# Mutating a nanobody against a bacterial toxin

The target is a bacterial toxin.

Target sequence: MYEWDEDKEARNRAKHRIGFSSVWQFEWDTAVYERDDRYDYGEERFRAFGYIGERPFCLVYTPRGENLRIISLRPMHEKEARRYGISKR

Starting nanobody (the binder), numbered sequentially along the chain: QVQLVESGGGLVQAGGSLRLSCAASGIKSSHDIMAWYRQDPGKQRALVARIPPGDFTKYDDSVKGRFTISRDNAKNTVHLQMNSLKPEDTAVYYCNALNLVTLERYWGQGTQVTVSS

Structure prediction before any mutation:
């Protein structure tokens, strides 16, 4: 159901200290969603702001057939948390 | 046009079982968070169970161990197996979908479940 590029996963782990496998615990049902229009990626990308455990995260994904492809996963920045009304709980 | 159609509700005695089904059309449910909600008259709908694309299910505490949500993406259906039913489970049950590509949320019309003592 989820897929990812292993090199991107390794870079994400190095930069953010979290692996993409944590997406299995991502709380999709309470997340805030938006299209990721910050750049022209050549594909549609989406951001989900939601919890893994007690901590808010930003998850970037794109659809790929039957799967969701995980592009990045990182803790939310403080100003994002204020903007979207999602705080550490 | 997107439709969610619930079926499988009805009258059952306490301790019994029912299996609810939700047939989706007009969307590909493989990109959906599918959920079941229930509602008593005059109250807000409350989450019963949800299943995201990764199949990491979540349940309300009151139904854990008794209810099981599952999906069949090939048939665009989601199910709620309800075992060991209690009178407190009496409600209208609604299927819900949030499509993670279109960001649209859809509701079914609901199916009545009545559990008699």
């Amino acid at each position: 159901m989820y897929e990812w590029d292993e090199d991107k996963e390794a870079r994400n782990r190095a930069k953010h200290r979290i692996g993409f496998s944590s997406v299995w615990q991502f709380e999709w049902d309470t997340a805030v969603y938006e299209r990721d229009d910050r750049y022209d990626y050549g594909e549609e990308r989406f951001r989900a702001f939601g919890y893994i455990g007690e901590r808010p995260f930003c998850l970037v994904y794109t659809p790929r057939g039957e799967n969701l492809r995980i592009i990045s996963l990182r803790p939310m920045h403080e100003k994002e948390a204020r903007r979207y009304g999602i705080s550490k709980r | 046009q997107v439709q969610l159609v619930e079926s499988g509700g009805g009258l059952v005695q306490a301790g019994g079982s029912l299996r609810l089904s939700c047939a989706a059309s007009g969307i590909k449910s493989s990109h959906d968070i599918m959920a079941w909600y229930r509602q008593d008259p005059g109250k807000q709908r409350a989450l019963v169970a949800r299943i995201p694309p990764g199949d990491f299910t979540k349940y309300d505490d009151s139904v854990k161990g008794r209810f099981t949500i599952s999906r069949d993406n090939a048939k665009n259906t989601v199910h709620l197996q309800m075992n060991s039913l209690k009178p407190e489970d009496t409600a209208v049950y609604y299927c819900n979908a949030l499509n993670l590509v279109t960001l649209e949320r859809y509701w079914g019309q609901g199916t009545q479940v009545t559990v008699s003592s």

Every structure and binding outcome described here is a computational prediction, not a measurement.

## 1. Leu100→Met

Leu100→Met, in the binder's CDR3 loop, is computed to be unfavorable, and the starting design is retained. Methionine is hydrophobic like leucine, but unbranched and more flexible. Neither design can be placed reliably on the toxin, so no contacts are available to explain the difference.

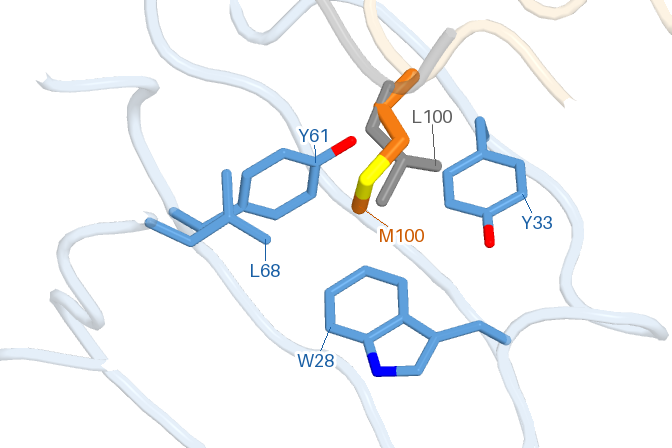
Leu100→Met, with the old side chain in gray, the new one in orange, and target Trp28, Tyr33, Tyr61 and Leu68 in blue. The close-ups each come from a single predicted structure, whose polar contacts are dashed; a bond that most other predictions lack is treated as absent in the text.

## 2. Pro53→Phe

Pro53→Phe, in CDR2, is predicted to be helpful, and this mutant becomes the best design so far. The complex now has a well-defined arrangement. Binder Phe53 lies against target Met1, Tyr2, Asn67 and Leu68, and its backbone forms a hydrogen bond to Tyr2.

A phenyl ring offers a broad nonpolar surface, which here spans the toxin's N-terminus and a strand far along its sequence. That probably anchors the loop, although releasing the backbone from proline's constraint may also contribute.

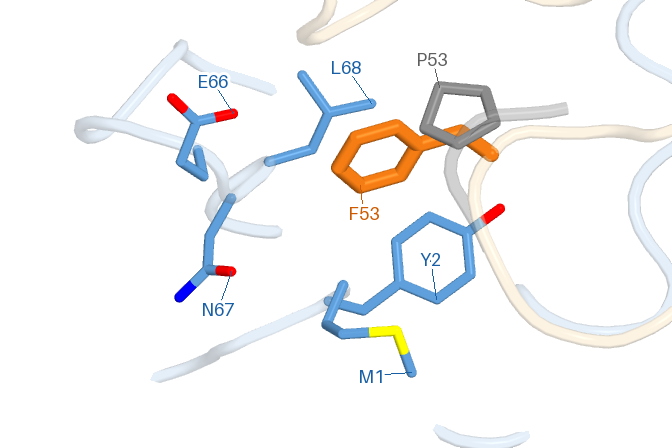
Pro53→Phe beside target Met1, Tyr2, Glu66, Asn67 and Leu68.

## 3. Leu100→Pro

With Leu100→Pro, predicted binding is weaker, so leucine stays. In the best design so far, this CDR3 leucine nestles among target Trp28, Tyr33, Tyr61 and Leu68, and its backbone hydrogen-bonds to Tyr61. The mutant has no dependable binding mode. Proline is shorter and restricts the backbone, so it plausibly fills this largely aromatic patch less well.

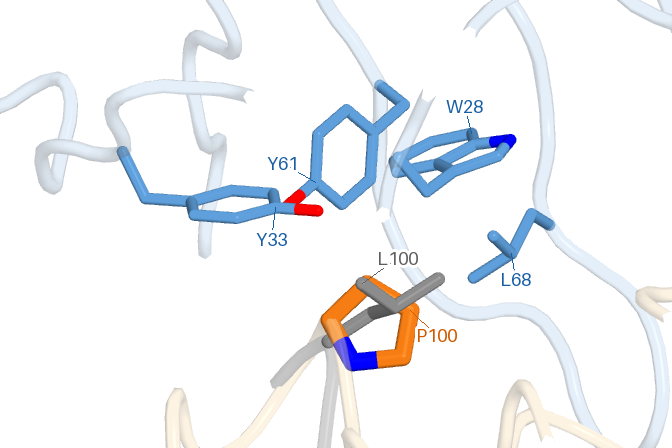
Leu100→Pro with target Trp28, Tyr33, Tyr61 and Leu68.

## 4. Arg50→Pro

The CDR2 mutant Arg50→Pro is far superior by the score, and the mutation is carried forward alongside Phe53. Binder Arg50 rests against target Asp29 and forms a salt bridge with it, whereas proline only grazes that residue. Binder Ile33 and Leu47 now reach Asp29, while Phe53 loses its contact with target Asn67.

A salt bridge is not automatically an asset, since both charges must shed water and a long side chain must be accommodated. One reading is that removing the bulky arginine lets the target loop carrying Asp29 settle against neighboring binder residues.

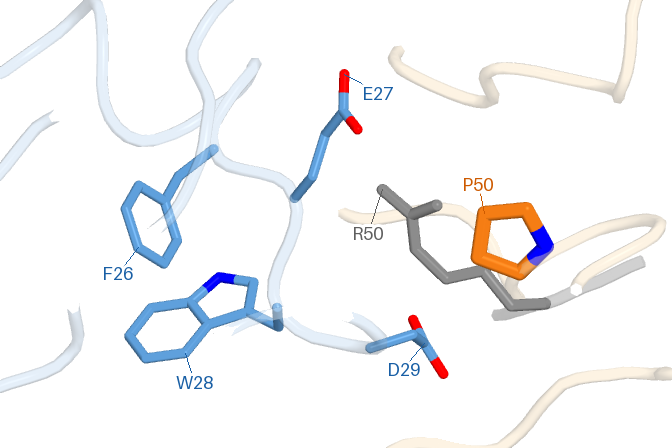
Arg50→Pro next to target Phe26, Glu27, Trp28 and Asp29.

## 5. Leu103→Gly

Leu103→Gly, in CDR3, is predicted to be very harmful and is discarded. Binder Leu103 contacts the rings of target Tyr33 and Phe46; with glycine, the placement of the whole nanobody becomes uncertain. Glycine removes the hydrophobic side chain and loosens the backbone, and either effect could undermine the loop's hold on these target strands.

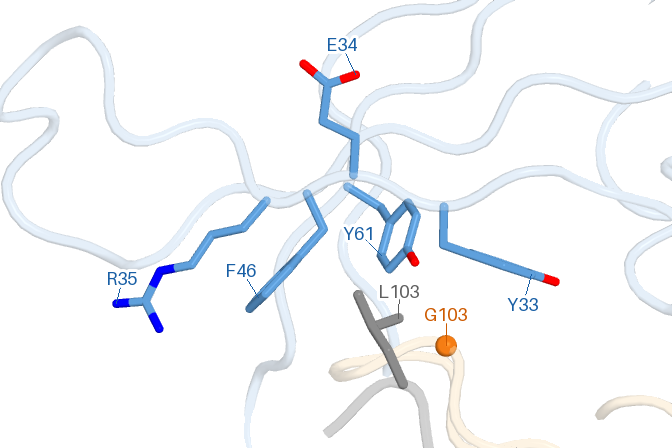
Leu103→Gly facing target Tyr33, Arg35, Phe46 and Tyr61.

## 6. Phe56→Tyr

Phe56→Tyr leaves predicted binding essentially unchanged, and phenylalanine is kept. This CDR2 residue touches target Trp24 and Gln25. Tyrosine retains only the Gln25 contact, while binder Ser30 gains a hydrogen bond to target Glu66. The added hydroxyl finds no hydrogen-bonding partner on the toxin, consistent with a position where either ring serves.

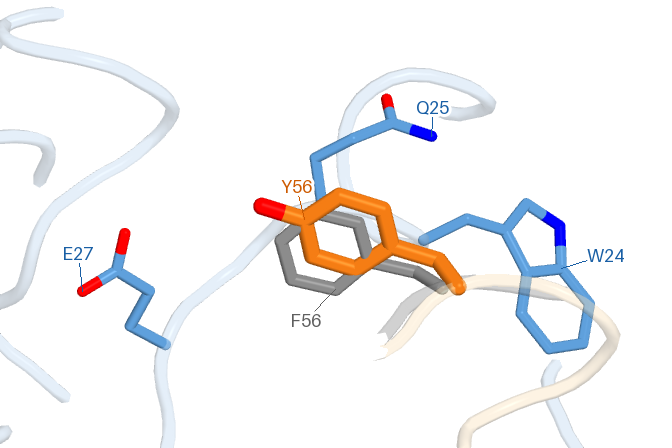
Phe56→Tyr near target Trp24, Gln25 and Glu27.

## 7. Pro52→Glu

Pro52→Glu, in CDR2, is computed to be about neutral, so the best design so far stands. Binder Pro52 has no persistent contact with the toxin. Glutamate reaches target Trp28 and forms hydrogen bonds to the backbone of Trp28 and Asp29.

Backbone amides are good partners for a carboxylate, but this one also comes close to the negative side chain of Asp29. Repulsion and the cost of desolvation may cancel what the new bonds provide.

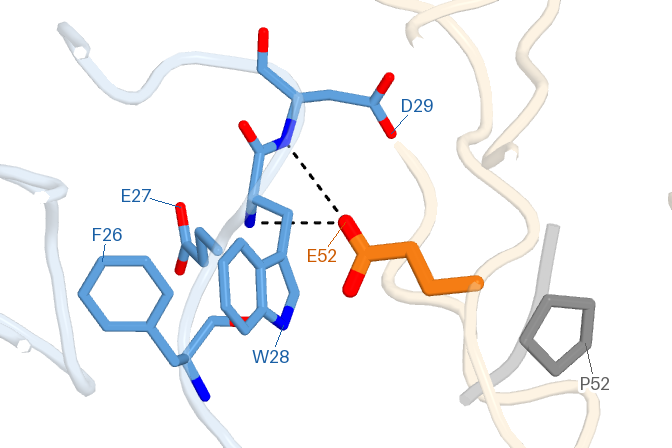
Pro52→Glu by target Phe26, Glu27, Trp28 and Asp29, with the old binder superimposed on the new pose.

## 8. Lys28→Ser

The mutation Lys28→Ser is predicted to be harmless, but it brings no gain and is not adopted. Neither lysine nor serine at this CDR1 position makes lasting contact with the toxin, which probably explains why a change in both length and charge matters so little.

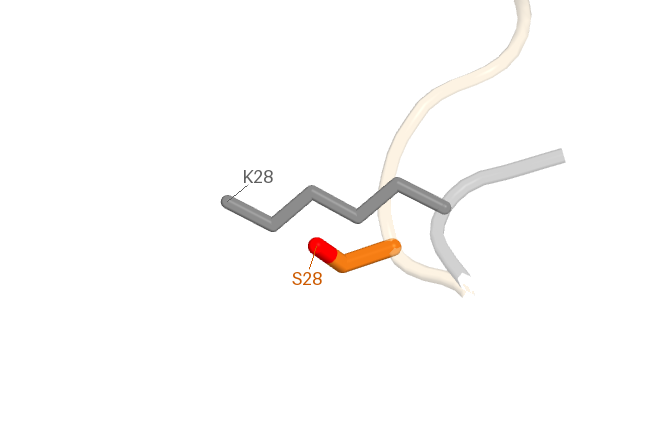
Lys28→Ser in the binder, with no target residue near enough to be drawn.

## 9. Ser30→Arg + Ile33→Leu

Ser30→Arg + Ile33→Leu, both in CDR1, gives a mutant that is inferior by the score, and neither mutation is kept. Arginine contacts target Glu66 as serine does, without forming a salt bridge. Binder Ile33 touches target Trp28 and Asp29, whereas leucine touches only Trp28.

Moving the side chain's branch point outward may spoil the fit at Asp29, or arginine may add bulk without return. The paired change cannot separate these possibilities.

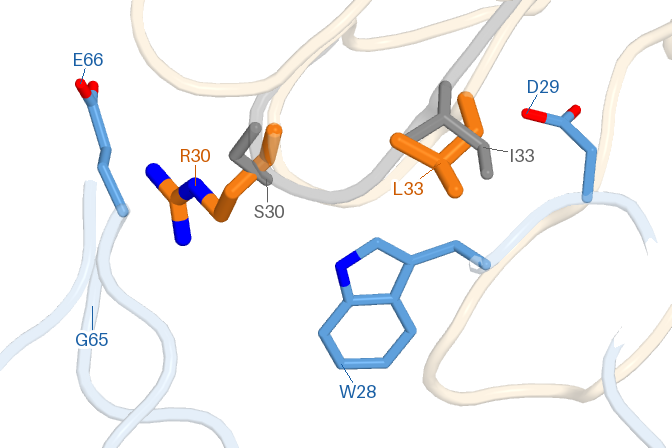
Ser30→Arg + Ile33→Leu with target Trp28, Asp29, Gly65 and Glu66.

## 10. Leu98→Tyr + Leu103→Ala

For Leu98→Tyr + Leu103→Ala, predicted binding is much weaker, and both CDR3 leucines remain. They share the ring of target Tyr33, and Leu103 also reaches target Phe46. The mutant cannot be positioned with confidence. Enlarging one side chain while shrinking the other may disrupt a closely fitted hydrophobic surface, though the share of each mutation is unknown.

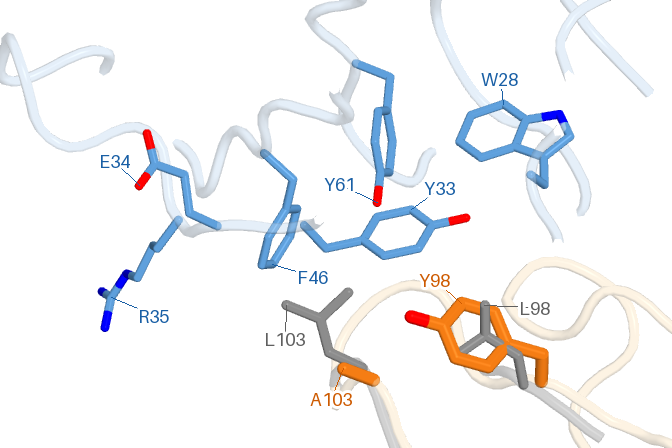
Leu98→Tyr + Leu103→Ala around target Trp28, Tyr33, Phe46 and Tyr61.

## 11. Ile33→Val + Pro52→Glu

Ile33→Val + Pro52→Glu is computed to be strongly favorable, and both mutations join Pro50 and Phe53 in the best design so far. In CDR1, valine preserves isoleucine's contacts with target Trp28 and Asp29. In CDR2, where Pro52 has no steady partner, glutamate lies along target Glu27, Trp28 and Asp29 and hydrogen-bonds to the backbone of the latter two.

Elsewhere, binder framework residue Tyr37 now touches Asp29 and hydrogen-bonds to it, while binder Leu47 loses that contact. Binder His31 gains a contact with target Glu66.

Pro52→Glu alone is neutral in mutant 7, so the gain comes from valine or from the combination. The smaller valine may leave room for Glu52 and Tyr37 to engage the target loop closely, but it is never tested alone.

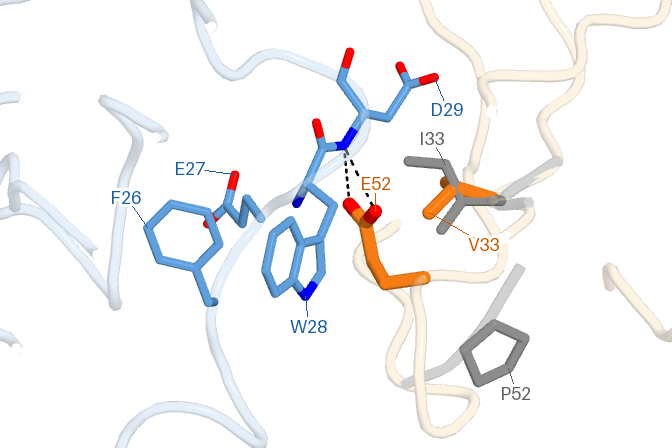
Ile33→Val + Pro52→Glu by target Phe26, Glu27, Trp28 and Asp29, with the old binder overlaid on the new pose.

## 12. Leu103→Pro

Leu103→Pro is predicted to be harmful and is set aside. Proline at this CDR3 position keeps the contact with target Tyr33 but loses the one with target Phe46. Its compact ring supplies some nonpolar surface, yet apparently lacks the reach that lets leucine span both aromatic residues.

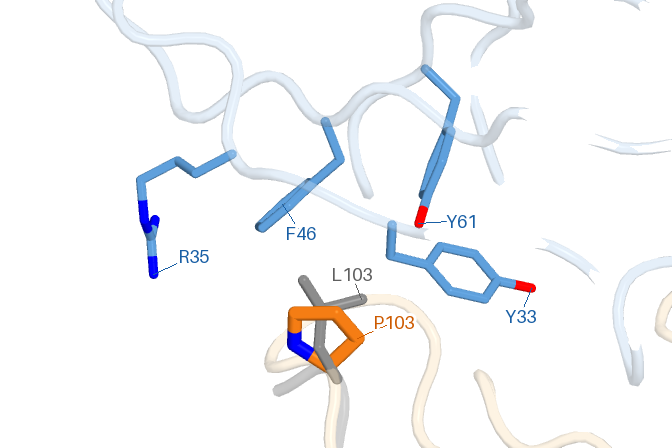
Leu103→Pro opposite target Tyr33, Arg35, Phe46 and Tyr61.

## 13. Gly54→Val + Leu103→Arg

The double mutant Gly54→Val + Leu103→Arg is far inferior by the score and is not carried forward. In the best design so far, Gly54 in CDR2 just brushes target Trp24, and Leu103 covers target Tyr33 and Phe46. No reliable complex emerges for the mutant.

Arginine brings a charge to a hydrophobic contact, and valine may strain a loop conformation that glycine adopts easily. Either could account for the loss.

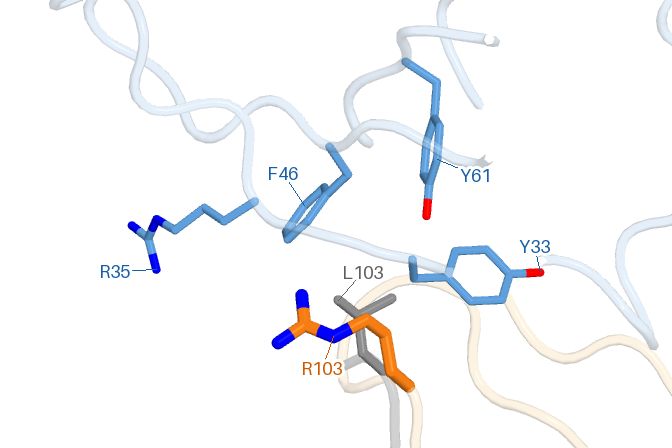
The Leu103→Arg mutation with target Tyr33, Arg35, Phe46 and Tyr61.

## 14. His31→Tyr

His31→Tyr, in CDR1, is roughly equivalent by the score, so histidine stays. Binder His31 hydrogen-bonds to the backbone of target Gly65 and Asn67 and touches Glu66 and Leu68. Tyrosine keeps the Gly65 bond and lies against target Pro63, Asn67 and Leu68.

Binder Phe53 gains a contact with target Trp24 but loses its backbone bond to Tyr2, and binder Val33 and Glu52 no longer pack against target Asp29. The larger ring seems to trade one set of interactions for another of similar worth.

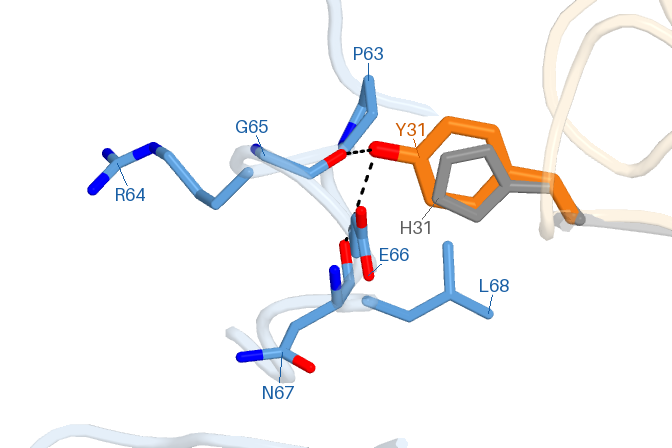
His31→Tyr along the target segment from Pro63 to Leu68.

## 15. Glu52→Asp + Leu103→Ala

Glu52→Asp + Leu103→Ala is computed to be highly unfavorable, and both mutations are dropped. Aspartate, a methylene shorter than glutamate, loses the hydrogen bonds to the backbone of target Trp28 and Asp29 and only skims Trp24, Phe26 and Trp28. Alanine keeps target Tyr33 but misses Phe46.

Binder Val33 also loses target Asp29, and binder Phe53 loses target Trp28 and its bond to Tyr2. New contacts from binder Phe53, Phe56 and Leu100 to target Trp24, Glu27 and Leu68, respectively, do not compensate. Both mutations preserve chemical character while shortening the side chain, which suggests that reach matters at one or both positions.

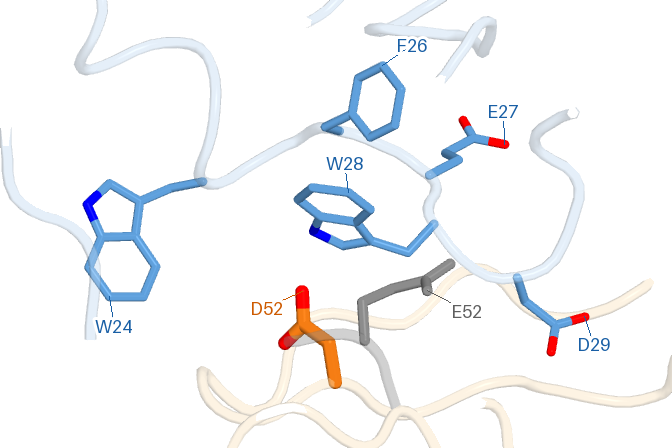
The Glu52→Asp mutation among target Trp24, Phe26, Glu27, Trp28 and Asp29.

## 16. Phe53→Leu + Leu100→Pro

Phe53→Leu + Leu100→Pro weakens predicted binding, and the best design so far is unchanged. Binder Phe53 contacts target Met1, Tyr2, Trp28 and Leu68; leucine keeps only Tyr2 and Trp28 and lacks the backbone bond to Tyr2. In CDR3, Pro100 retains target Trp28 and Tyr61, including the backbone bond to Tyr61, but loses Tyr33.

Both sites give up nonpolar contact. The result agrees with the effect of Leu100→Pro alone in mutant 3, though this pair does not apportion the loss.

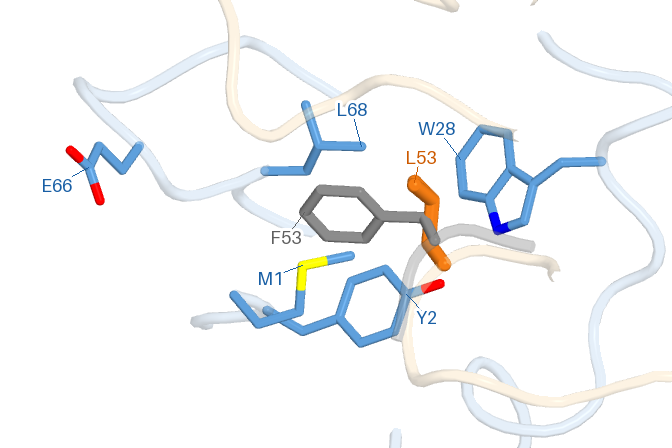
The Phe53→Leu mutation beside target Met1, Tyr2, Trp28, Glu66 and Leu68.

## 17. Phe53→Leu + Phe56→Tyr

With Phe53→Leu + Phe56→Tyr, both in CDR2, predicted binding is about the same, and neither mutation is adopted. Leu53 again keeps only target Tyr2 and Trp28, while Tyr56 touches target Gln25 as phenylalanine does. Binder Leu100 gains target Leu68. Binder Ser30 loses its bond to the backbone of target Glu66, Val33 its contact with target Asp29, and Lys58 its salt bridge with target Glu27.

The contacts do not readily explain why these losses cost so little. Leucine appears tolerable at position 53, which points to Pro100 as the likelier liability in mutant 16.

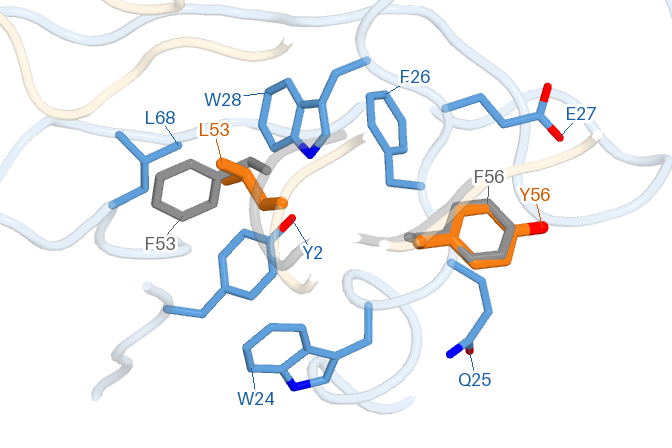
Phe53→Leu + Phe56→Tyr with target Tyr2, Trp24, Gln25, Glu27, Trp28 and Leu68.

## The resulting design

The best design overall is mutant 11, which carries Ile33→Val + Arg50→Pro + Pro52→Glu + Pro53→Phe. It is far superior to the starting design by the score, and its interface is predicted with confidence.

Final sequence: QVQLVESGGGLVQAGGSLRLSCAASGIKSSHDVMAWYRQDPGKQRALVAPIEFGDFTKYDDSVKGRFTISRDNAKNTVHLQMNSLKPEDTAVYYCNALNLVTLERYWGQGTQVTVSS

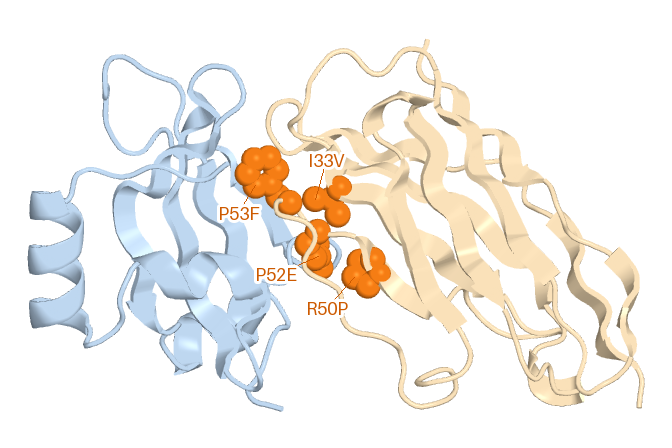
The whole final complex, with the target in pale blue, the binder in pale orange and the side chains that differ from the start as orange spheres.

## What this target wants from a binder

At the target loop from Glu27 to Asp29, the predictions favor compact side chains alongside well-placed polar groups. Binder Pro50 and Val33 supply the close fit. Glu52, favorable when introduced with Val33, reaches the loop's backbone. Target Asp29 also receives a hydrogen bond from binder Tyr37 and a salt bridge from binder Arg105, so a positive partner is compatible with this site even though arginine at position 50 is disfavored relative to proline.

On the aromatic surface formed by target Trp28, Tyr33, Phe46 and Tyr61, the predictions favor keeping the leucines at binder positions 98, 100 and 103. The evidence is strongest at 103, where every mutant lacking leucine fares worse, and weakest at 98, which is changed only in a pair. Position 53 is best served by a sizable hydrophobic residue against target Tyr2 and Trp28: phenylalanine, or apparently leucine. Binder positions 28, 31 and 56 tolerate the substitutions tried.

The predictions argue against methionine or proline at binder position 100 and against short side chains at 103. On the weaker evidence of paired mutations, they also discourage a charge at 103 and a shorter acid at 52.